A tyrosine on one of the target's helices, ringed by the antibody's heavy-chain loops, was the landmark of this binding site. The target was an integron gene cassette protein from Pseudomonadota, and the binder an antibody Fv. Nothing was measured experimentally: all structures and binding effects were computational predictions.

Target sequence: MPITPDQNQILAFAVYELRLLLAGHLGSNSQGDPSVRTAAHLAYALHNQALAVLEGKSFDPVQAVEAIAGVDKRFGENFLQQLSEAVNRAV

Starting Fv: VH: EVQLVESGGGVVQPGGSLRLSCVASGFTSDDYFTNWVRQAPGKGLEWVAFVQDFADQKYYAESVRGRFTISRDDSKNTVFLQMDSLRPEDTAIYYCAKVYPFFPGPDNEDAGTHWGQGTLVTVSS VL: QSALTQPASVSGSPGQSITISCTGTSSGNIFLFEVSWYRQHPGEAPKAIIFDANKRPSGISNRFSGSKFGNTASLTISGLQAEDEADYYCAAPGAYEGMLFGGGTKVTVL

Structure prediction before any mutation:
């Protein structure tokens, strides 16, 4: 009988698989579409935390935030600010 | 042609320190994981540490946590392994291995894992 | 203890096919999503022969193939040749480990 995964397992699996799918479409040396490359790096930055959830280990939010910060710095993005805004919707 | 060259190995007494270097050339991307992997004489491969080159996230094997430190110098395409408080059981050939996490297109030669030749560390008791 | 289990040795005659298994242990709770295989001839550095379960790096013969099913990955060497005699390692990433290696398999060509 299949086990129904919880919300965190579903989301972690999606991040993990998205990384693999995106990786399949990148060339090395900046040959891929810049937006696809940024998306792949964001998914990859969270890869270890997704594996932790799938392995039944503790999610480490500090490392996750630091990984996202690395993507922001590398690609000139503001994903952390976007995360903060999404979490803090109160006026 | 991509190349990885390790250096900094040698003979040291227990409790000593060594700093290994892994110099990369021919790589045209910084999207790699850089791993240190060691192999004791007559034994199998044992992962030691890695860094995500683009995100500077670092992880260590339990056997070396607190004694070894991985770091990068992006200006020199070099990854380091600082090994402190060395023990006889750290005696091994130390390899660096770069893993490209993205699958290149059909004309790309970056696919898979690239290994250096290794550098020997001997911790004499 | 290795998180991945391989047989200690496998042998075959020239021209035959052999298969090396790599099984995740329940105590390791390892998923084989991205298993890789490495060949090591005596005195040499390891060389990647399979990544992402079934993909070959440039320059690797199509005599090498990889597969996975459930918690077991397999490396198959067809048309066995003398130069295939070497040690073979499987590896997979863990949440906080870059490469968790199996114990290695010595391949002997009879």
């Amino acid at each position: 009988m299949p086990i129904t995964p919880d919300q965190n397992q579903i989301l972690a699996f999606a991040v993990y698989e998205l990384r693999l799918l995106l990786a399949g479409h990148l060339g090395s040396n900046s040959q891929g579409d810049p937006s696809v490359r940024t998306a792949a790096h964001l998914a990859y930055a969270l890869h270890n935390q997704a594996l932790a959830v799938l392995e039944g280990k503790s999610f480490d939010p500090v490392q996750a935030v630091e990984a996202i910060a690395g993507v922001d710095k590398r690609f000139g993005e503001n994903f952390l600010q976007q995360l903060s805004e999404a979490v803090n919707r109160a006026v | 042609e991509v190349q990885l060259v390790e250096s900094g190995g040698g003979v040291v007494q227990p409790g000593g320190s060594l700093r290994l270097s892994c110099v990369a050339s021919g790589f045209t991307s910084d999207d790699y994981f850089t791993n240190w992997v060691r192999q004791a004489p007559g034994k199998g491969l044992e992962w030691v540490a890695f860094v995500q080159d683009f995100a500077d996230q670092k992880y260590y094997a339990e056997s070396v946590r607190g004694r070894f430190t991985i770091s990068r110098d992006d200006s020199k395409n070099t990854v380091f392994l600082q090994m402190d408080s060395l023990r006889p059981e750290d005696t091994a050939i130390y390899y660096c291995a770069k893993v490209y996490p993205f699958f290149p297109g059909p004309d790309n030669e970056d696919a898979g894992t690239h290994w250096g030749q290794g550098t020997l560390v001997t911790v004499s008791s | 203890q290795s998180a991945l289990t391989q047989p200690a040795s496998v042998s075959g005659s020239p021209g035959q096919s052999i298969t090396i298994s790599c099984t995740g242990t329940s105590s390791g709770n390892i998923f084989l999503f991205e298993v890789s295989w490495y060949r090591q001839h005596p005195g040499e550095a390891p060389k990647a022969i399979i990544f992402d379960a079934n993909k070959r790096p440039s320059g690797i013969s199509n005599r090498f193939s990889g597969s996975k099913f459930g918690n077991t990955a397999s490396l198959t060497i067809s048309g066995l040749q003398a130069e295939d005699e070497a040690d073979y390692y499987c590896a997979a990433p863990g949440a906080y480990e870059g490469m968790l290696f199996g114990g290695g398999t010595k391949v002997t060509v009879l």

Numbering runs sequentially along each chain rather than by an antibody scheme. Binder residues are marked HC (heavy chain) or LC (light chain), and unmarked residues are the target's.

That tyrosine, Y44, initially lay against HC F33, HC F54, HC P101 and HC F102. Acidic CDR-H1 residues paired with R37 and R74, while the light chain reached Y16, R19 and the helix from N48 to E55. Each step mutated the running best and was compared with it.

The first step examined HC Q57->E in CDR-H2. Predicted binding was diminished by it. The glutamine had packed against A67, but the variant could not be placed reliably on the target. A negative charge may have been unwelcome so near E66.

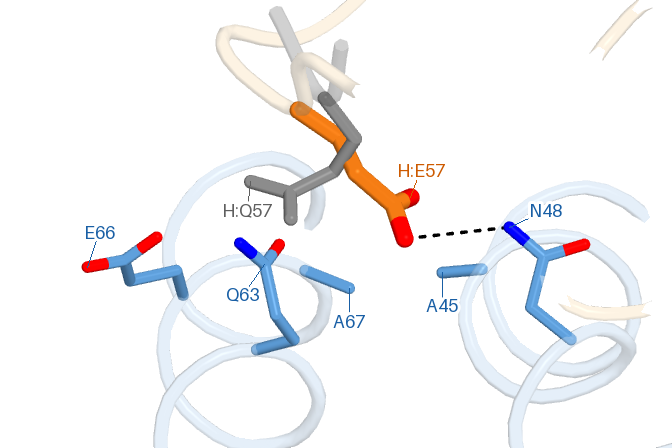
HC Q57->E near Q63, E66 and A67, with the old side chain gray, the new one orange and target residues blue. Only one of the repeated predictions is pictured each time, with dashes for its possible hydrogen bonds; the description keeps to bonds found in a majority of the models.

In the presence of HC T28->S, modelled binding appeared unaffected. The CDR-H1 threonine had hydrogen-bonded to N29, and serine formed no lasting contact, suggesting that this bond mattered little. The mutation was not kept.

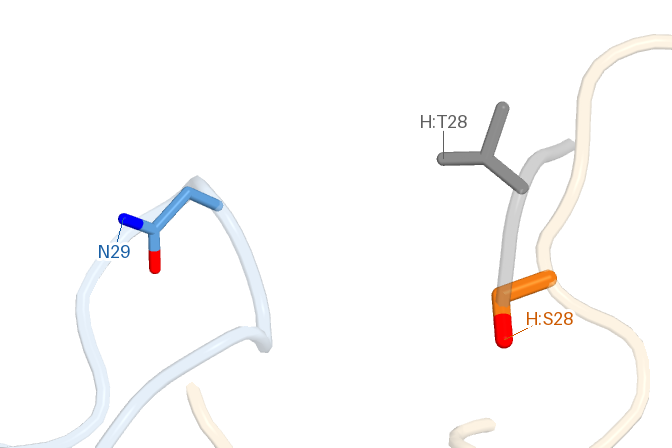
HC T28->S beside N29.

As for HC D110->M in CDR-H3, predicted binding was about the same. The aspartate had only grazed S28 and N29, and methionine found no stable partner. With little to gain or lose here, the running best stood.

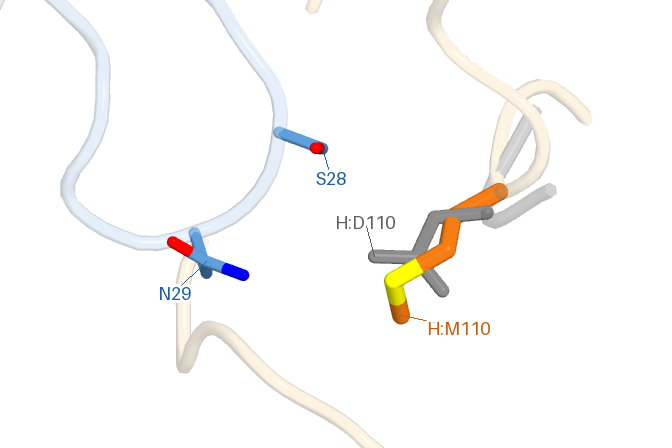
HC D110->M with S28 and N29.

Next, LC E97->Q in CDR-L3 was examined. Computed binding was essentially unaffected, and the mutation was dropped. A faint contact with K57 became a faint one with N48. Around N48, HC Q52, HC Y59 and LC A95 lost contacts, while the backbone of LC Y96 gained a hydrogen bond.

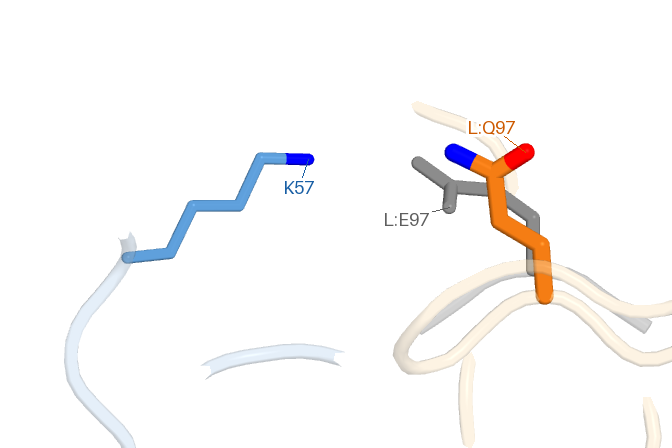
LC E97->Q near K57.

With HC Y59->S/LC A95->F, predicted binding appeared diminished, and the pair was rejected. The CDR-H2 tyrosine had packed on N48 and Q63 and hydrogen-bonded to Q63. The CDR-L3 alanine had nestled against L51 and A52, its backbone bonding to N48 and E55. No dependable model of the complex emerged, so lost packing, added bulk or both could have been responsible.

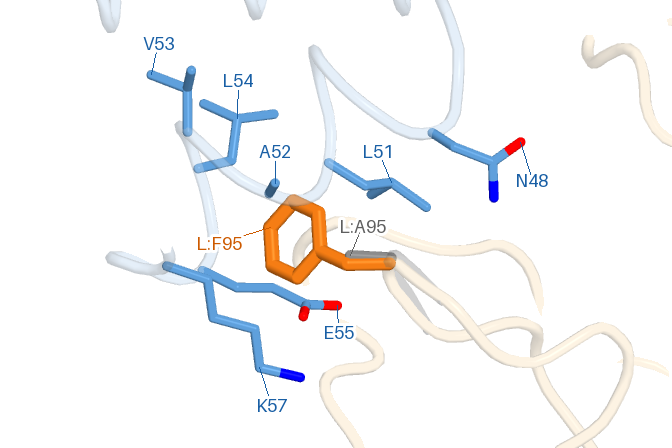
LC A95->F among N48, L51, A52 and E55, with the variant laid onto the earlier design's pose.

On the matter of LC F31->A, predicted binding held level. This CDR-L1 ring had merely brushed E55, and alanine made no persistent contact. The ring seemed dispensable in this design, but removing it brought no advantage, so it stayed.

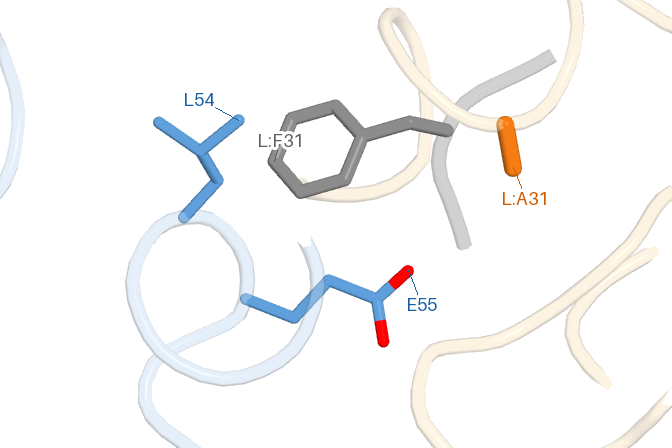
LC F31->A near L54 and E55.

The following step examined LC F31->S. Modelled binding was unaffected by it. Serine also stayed clear of the target, so a small polar group served no better than a small nonpolar one. The running best was unchanged.

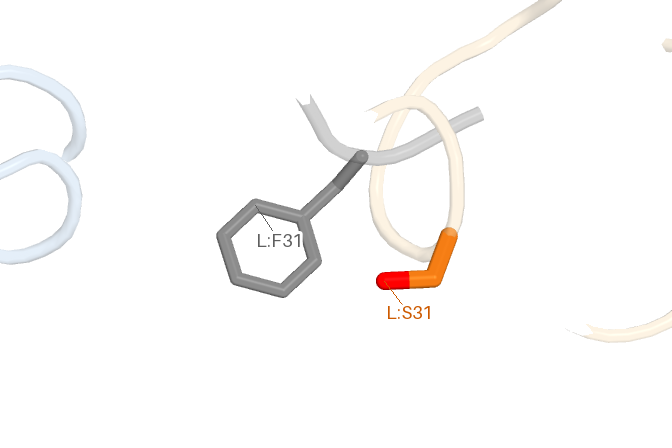
LC F31->S, with the old binder laid onto the new pose and no target residue close enough to draw.

In the presence of LC F31->G/LC E34->D, computed binding appeared unaffected. Glycine had no steady partner. The shorter acid in CDR-L1 kept the salt bridge to R19 but gave up the hydrogen bond to Y16 and packing on L20, hinting that charge mattered more than reach. Neither mutation was kept.

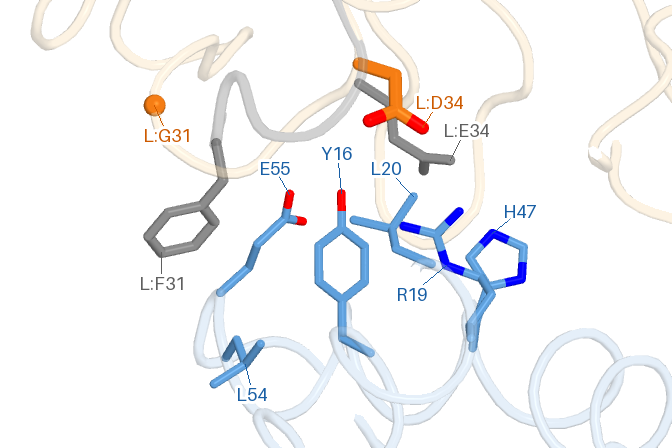
LC F31->G/LC E34->D with Y16, R19, L20, L54 and E55.

When it came to LC F33->K in CDR-L1, predicted binding improved. Phenylalanine had rested on Y16, whereas lysine packed against L51 and formed a salt bridge with E55. A hydrocarbon stem ending in a positive charge plausibly suited a leucine lying beside an acid. HC F54 also gained packing on R74, and the variant became the running best.

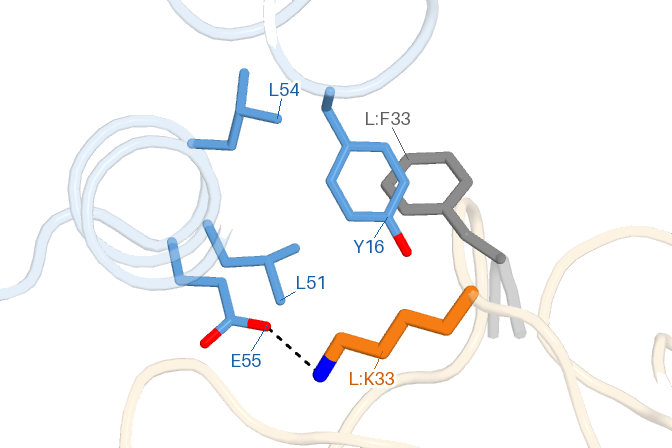
LC F33->K with Y16, L51, L54 and E55.

Then LC A95->Y was examined. Predicted binding was sharply diminished by it, and it was discarded. Alanine had fitted closely against L51 and A52 with its backbone bonded to N48, but the tyrosine variant yielded no trustworthy pose. As with phenylalanine earlier, there was probably too little room for a ring.

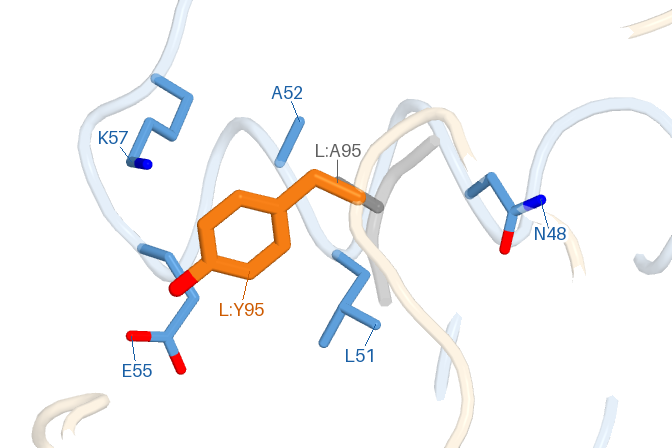
LC A95->Y among N48, L51, A52 and E55.

With HC Y59->T, modelled binding appeared diminished. Tyrosine had spanned N48 and Q63, while threonine only skimmed Q63. Hydrogen bonds from LC A95 to N48 and from LC Y96 to Q49 also disappeared, so the ring may have steadied the neighboring loop. Tyrosine was retained.

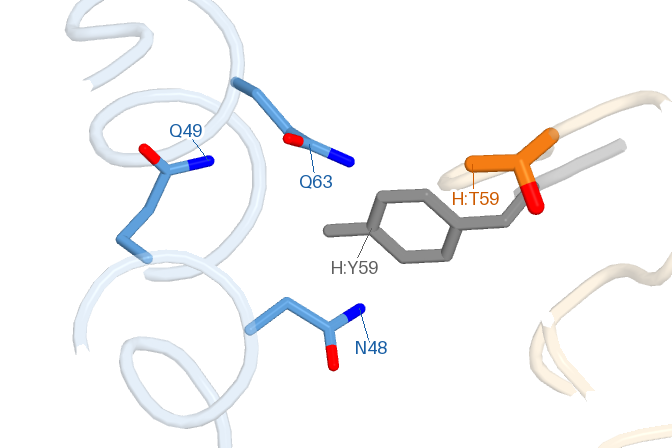
HC Y59->T with N48, Q49 and Q63.

On the matter of LC A95->G, predicted binding improved, giving a new running best. Glycine surrendered the packing on L51 and A52 but preserved the backbone bond to N48. Elsewhere, HC D30 packed on R74, and HC Q57 and HC F103 bonded to the backbones of E66 and G27. Removing even a methyl group from this tight spot may have let the Fv settle more comfortably.

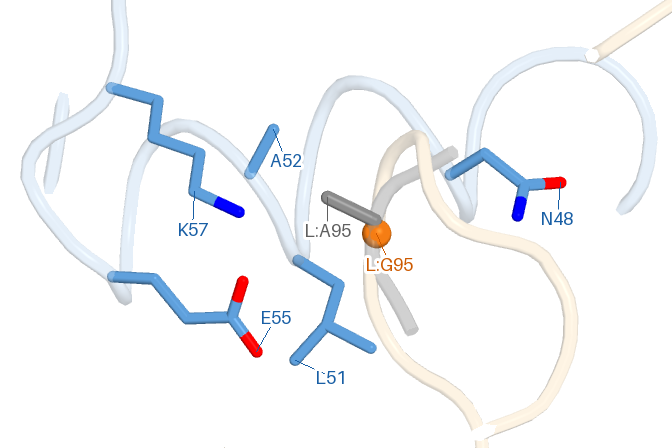
LC A95->G among N48, L51, A52 and E55.

The next step examined HC P101->I in CDR-H3. Computed binding was enhanced by it, and it was carried forward. Proline had packed on Y44 and bonded to it through the backbone, while isoleucine packed on both Y44 and H41. The branched side chain probably covered these rings better, outweighing the loss of that bond and of those from HC Q52 to N48 and HC F103 to G27.

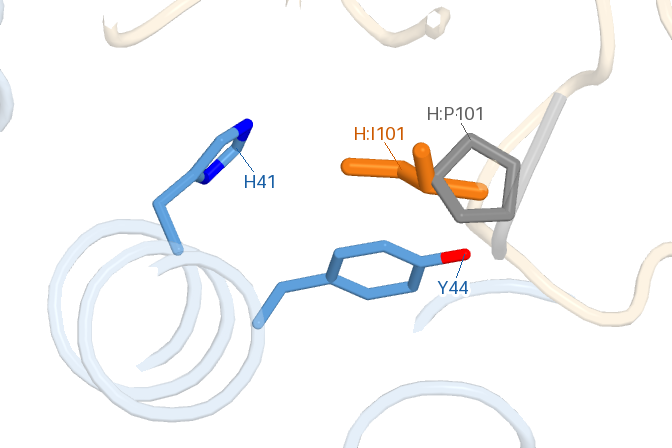
HC P101->I against H41 and Y44.

In the presence of HC F50->W/HC F102->T, predicted binding appeared greatly diminished, and the pair was rejected. Tryptophan in CDR-H2 packed on N48 as phenylalanine had. In CDR-H3, phenylalanine had filled the space among A23, L26, A40 and H41, but threonine reached only A23 and L26. The backbone bond from HC F103 to A23 also vanished. An underfilled pocket seemed the likelier cause, although neither mutation was tested alone.

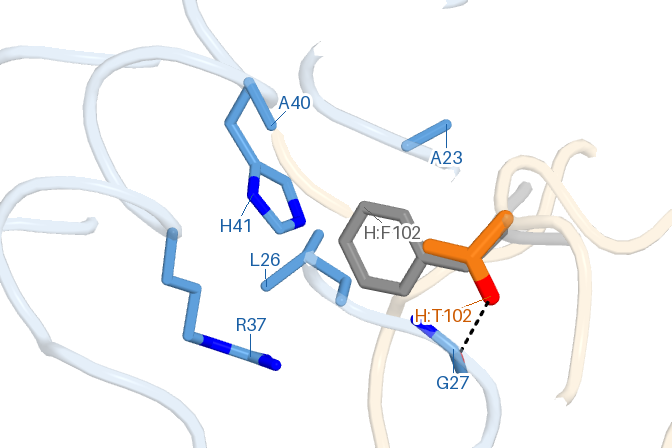
HC F102->T among A23, L26, A40 and H41.

As for HC Y59->G, modelled binding suffered. Glycine lost the packing on N48 and Q63, and new contacts elsewhere with Y16 and R19 evidently did not compensate. Every smaller replacement here had accompanied a predicted decline, which argued for keeping the ring.

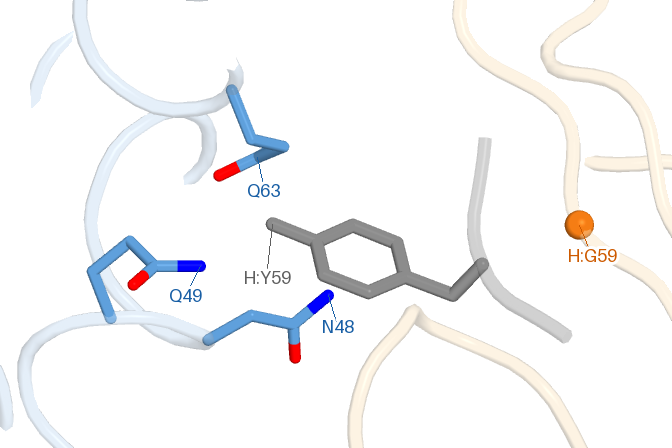
HC Y59->G with N48, Q49 and Q63.

Next, HC F33->D/HC G105->D was examined. Predicted binding was enhanced, and the variant became the running best. In CDR-H1, aspartate still packed on Y44, as phenylalanine had, and added a hydrogen bond, a natural pairing for a carboxylate and a tyrosine. In CDR-H3, a glancing contact with G27 became one with S28. HC Q52 also regained its bond to N48. The contacts pointed toward HC D33, but the two mutations were not separated.

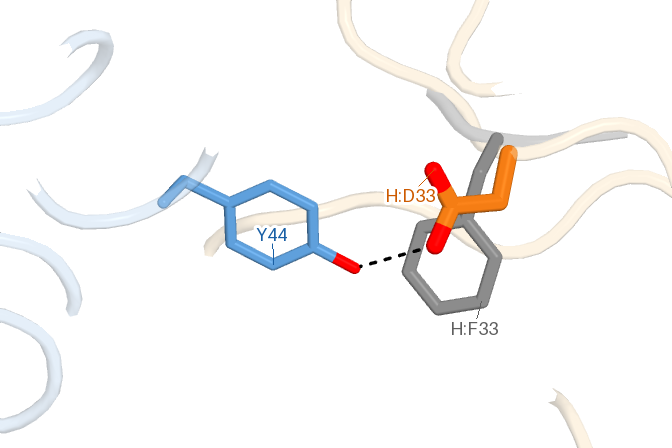
HC F33->D beside Y44.

With LC N29->S in CDR-L1, computed binding appeared unaffected. Neither asparagine nor serine made sustained contact with the target, and the mutation was not kept.

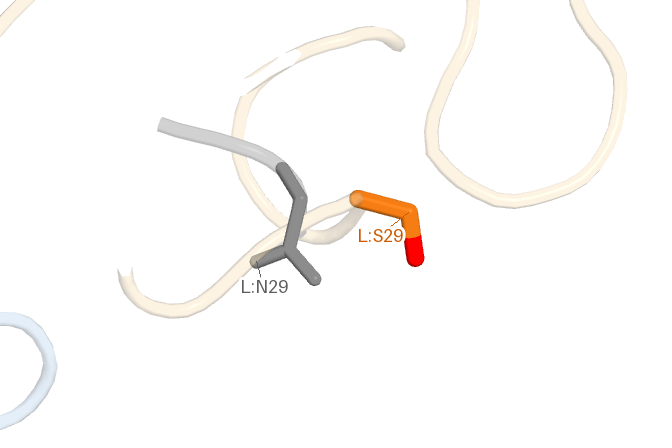
LC N29->S, with no target residue close enough to draw.

The overall best design carried HC F33->D/HC P101->I/HC G105->D/LC F33->K/LC A95->G. It was predicted to bind far better than the starting Fv, with a confidently modelled interface.

Final Fv: VH: EVQLVESGGGVVQPGGSLRLSCVASGFTSDDYDTNWVRQAPGKGLEWVAFVQDFADQKYYAESVRGRFTISRDDSKNTVFLQMDSLRPEDTAIYYCAKVYIFFPDPDNEDAGTHWGQGTLVTVSS VL: QSALTQPASVSGSPGQSITISCTGTSSGNIFLKEVSWYRQHPGEAPKAIIFDANKRPSGISNRFSGSKFGNTASLTISGLQAEDEADYYCAAPGGYEGMLFGGGTKVTVL

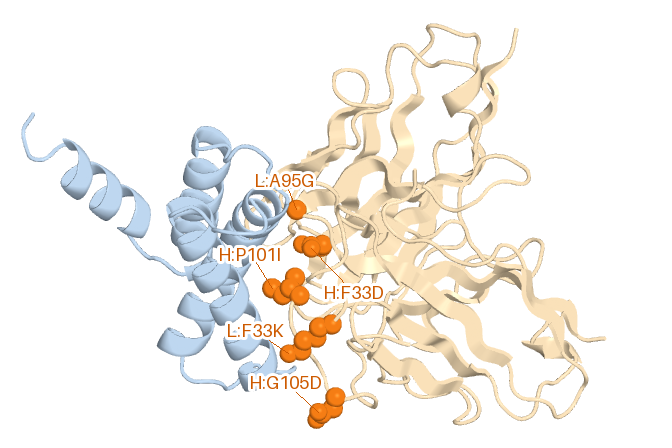
The whole final complex, with the target pale blue, the binder pale orange and side chains that differ from the start as orange spheres.

Taken together, the predictions favored surrounding Y44 with nonpolar packing from HC I101 and HC F54, probably helped by a hydrogen-bond acceptor at HC 33. Aromatic rings suited HC 102, in the pocket of A23, L26, A40 and H41, and HC 59, across N48 and Q63. Acids at HC 30, HC 31 and LC 34 matched R74, R37 and R19, although the heavy-chain pair was never varied. Lysine was favored at LC 33, even though its salt bridge to E55 did not persist in the final model. LC 95 did best as glycine, meeting N48 and E55 through its backbone.

The predictions discouraged bulk at LC 95, small residues at HC 59, glutamate at HC 57 and, less certainly, shrinking HC 102. Mutations at HC 28, HC 110, LC 29, LC 31 and LC 97 made little difference where they were tried, though LC F31 packed on Y16, L51 and L54 in the final model and may no longer have been so easy to replace.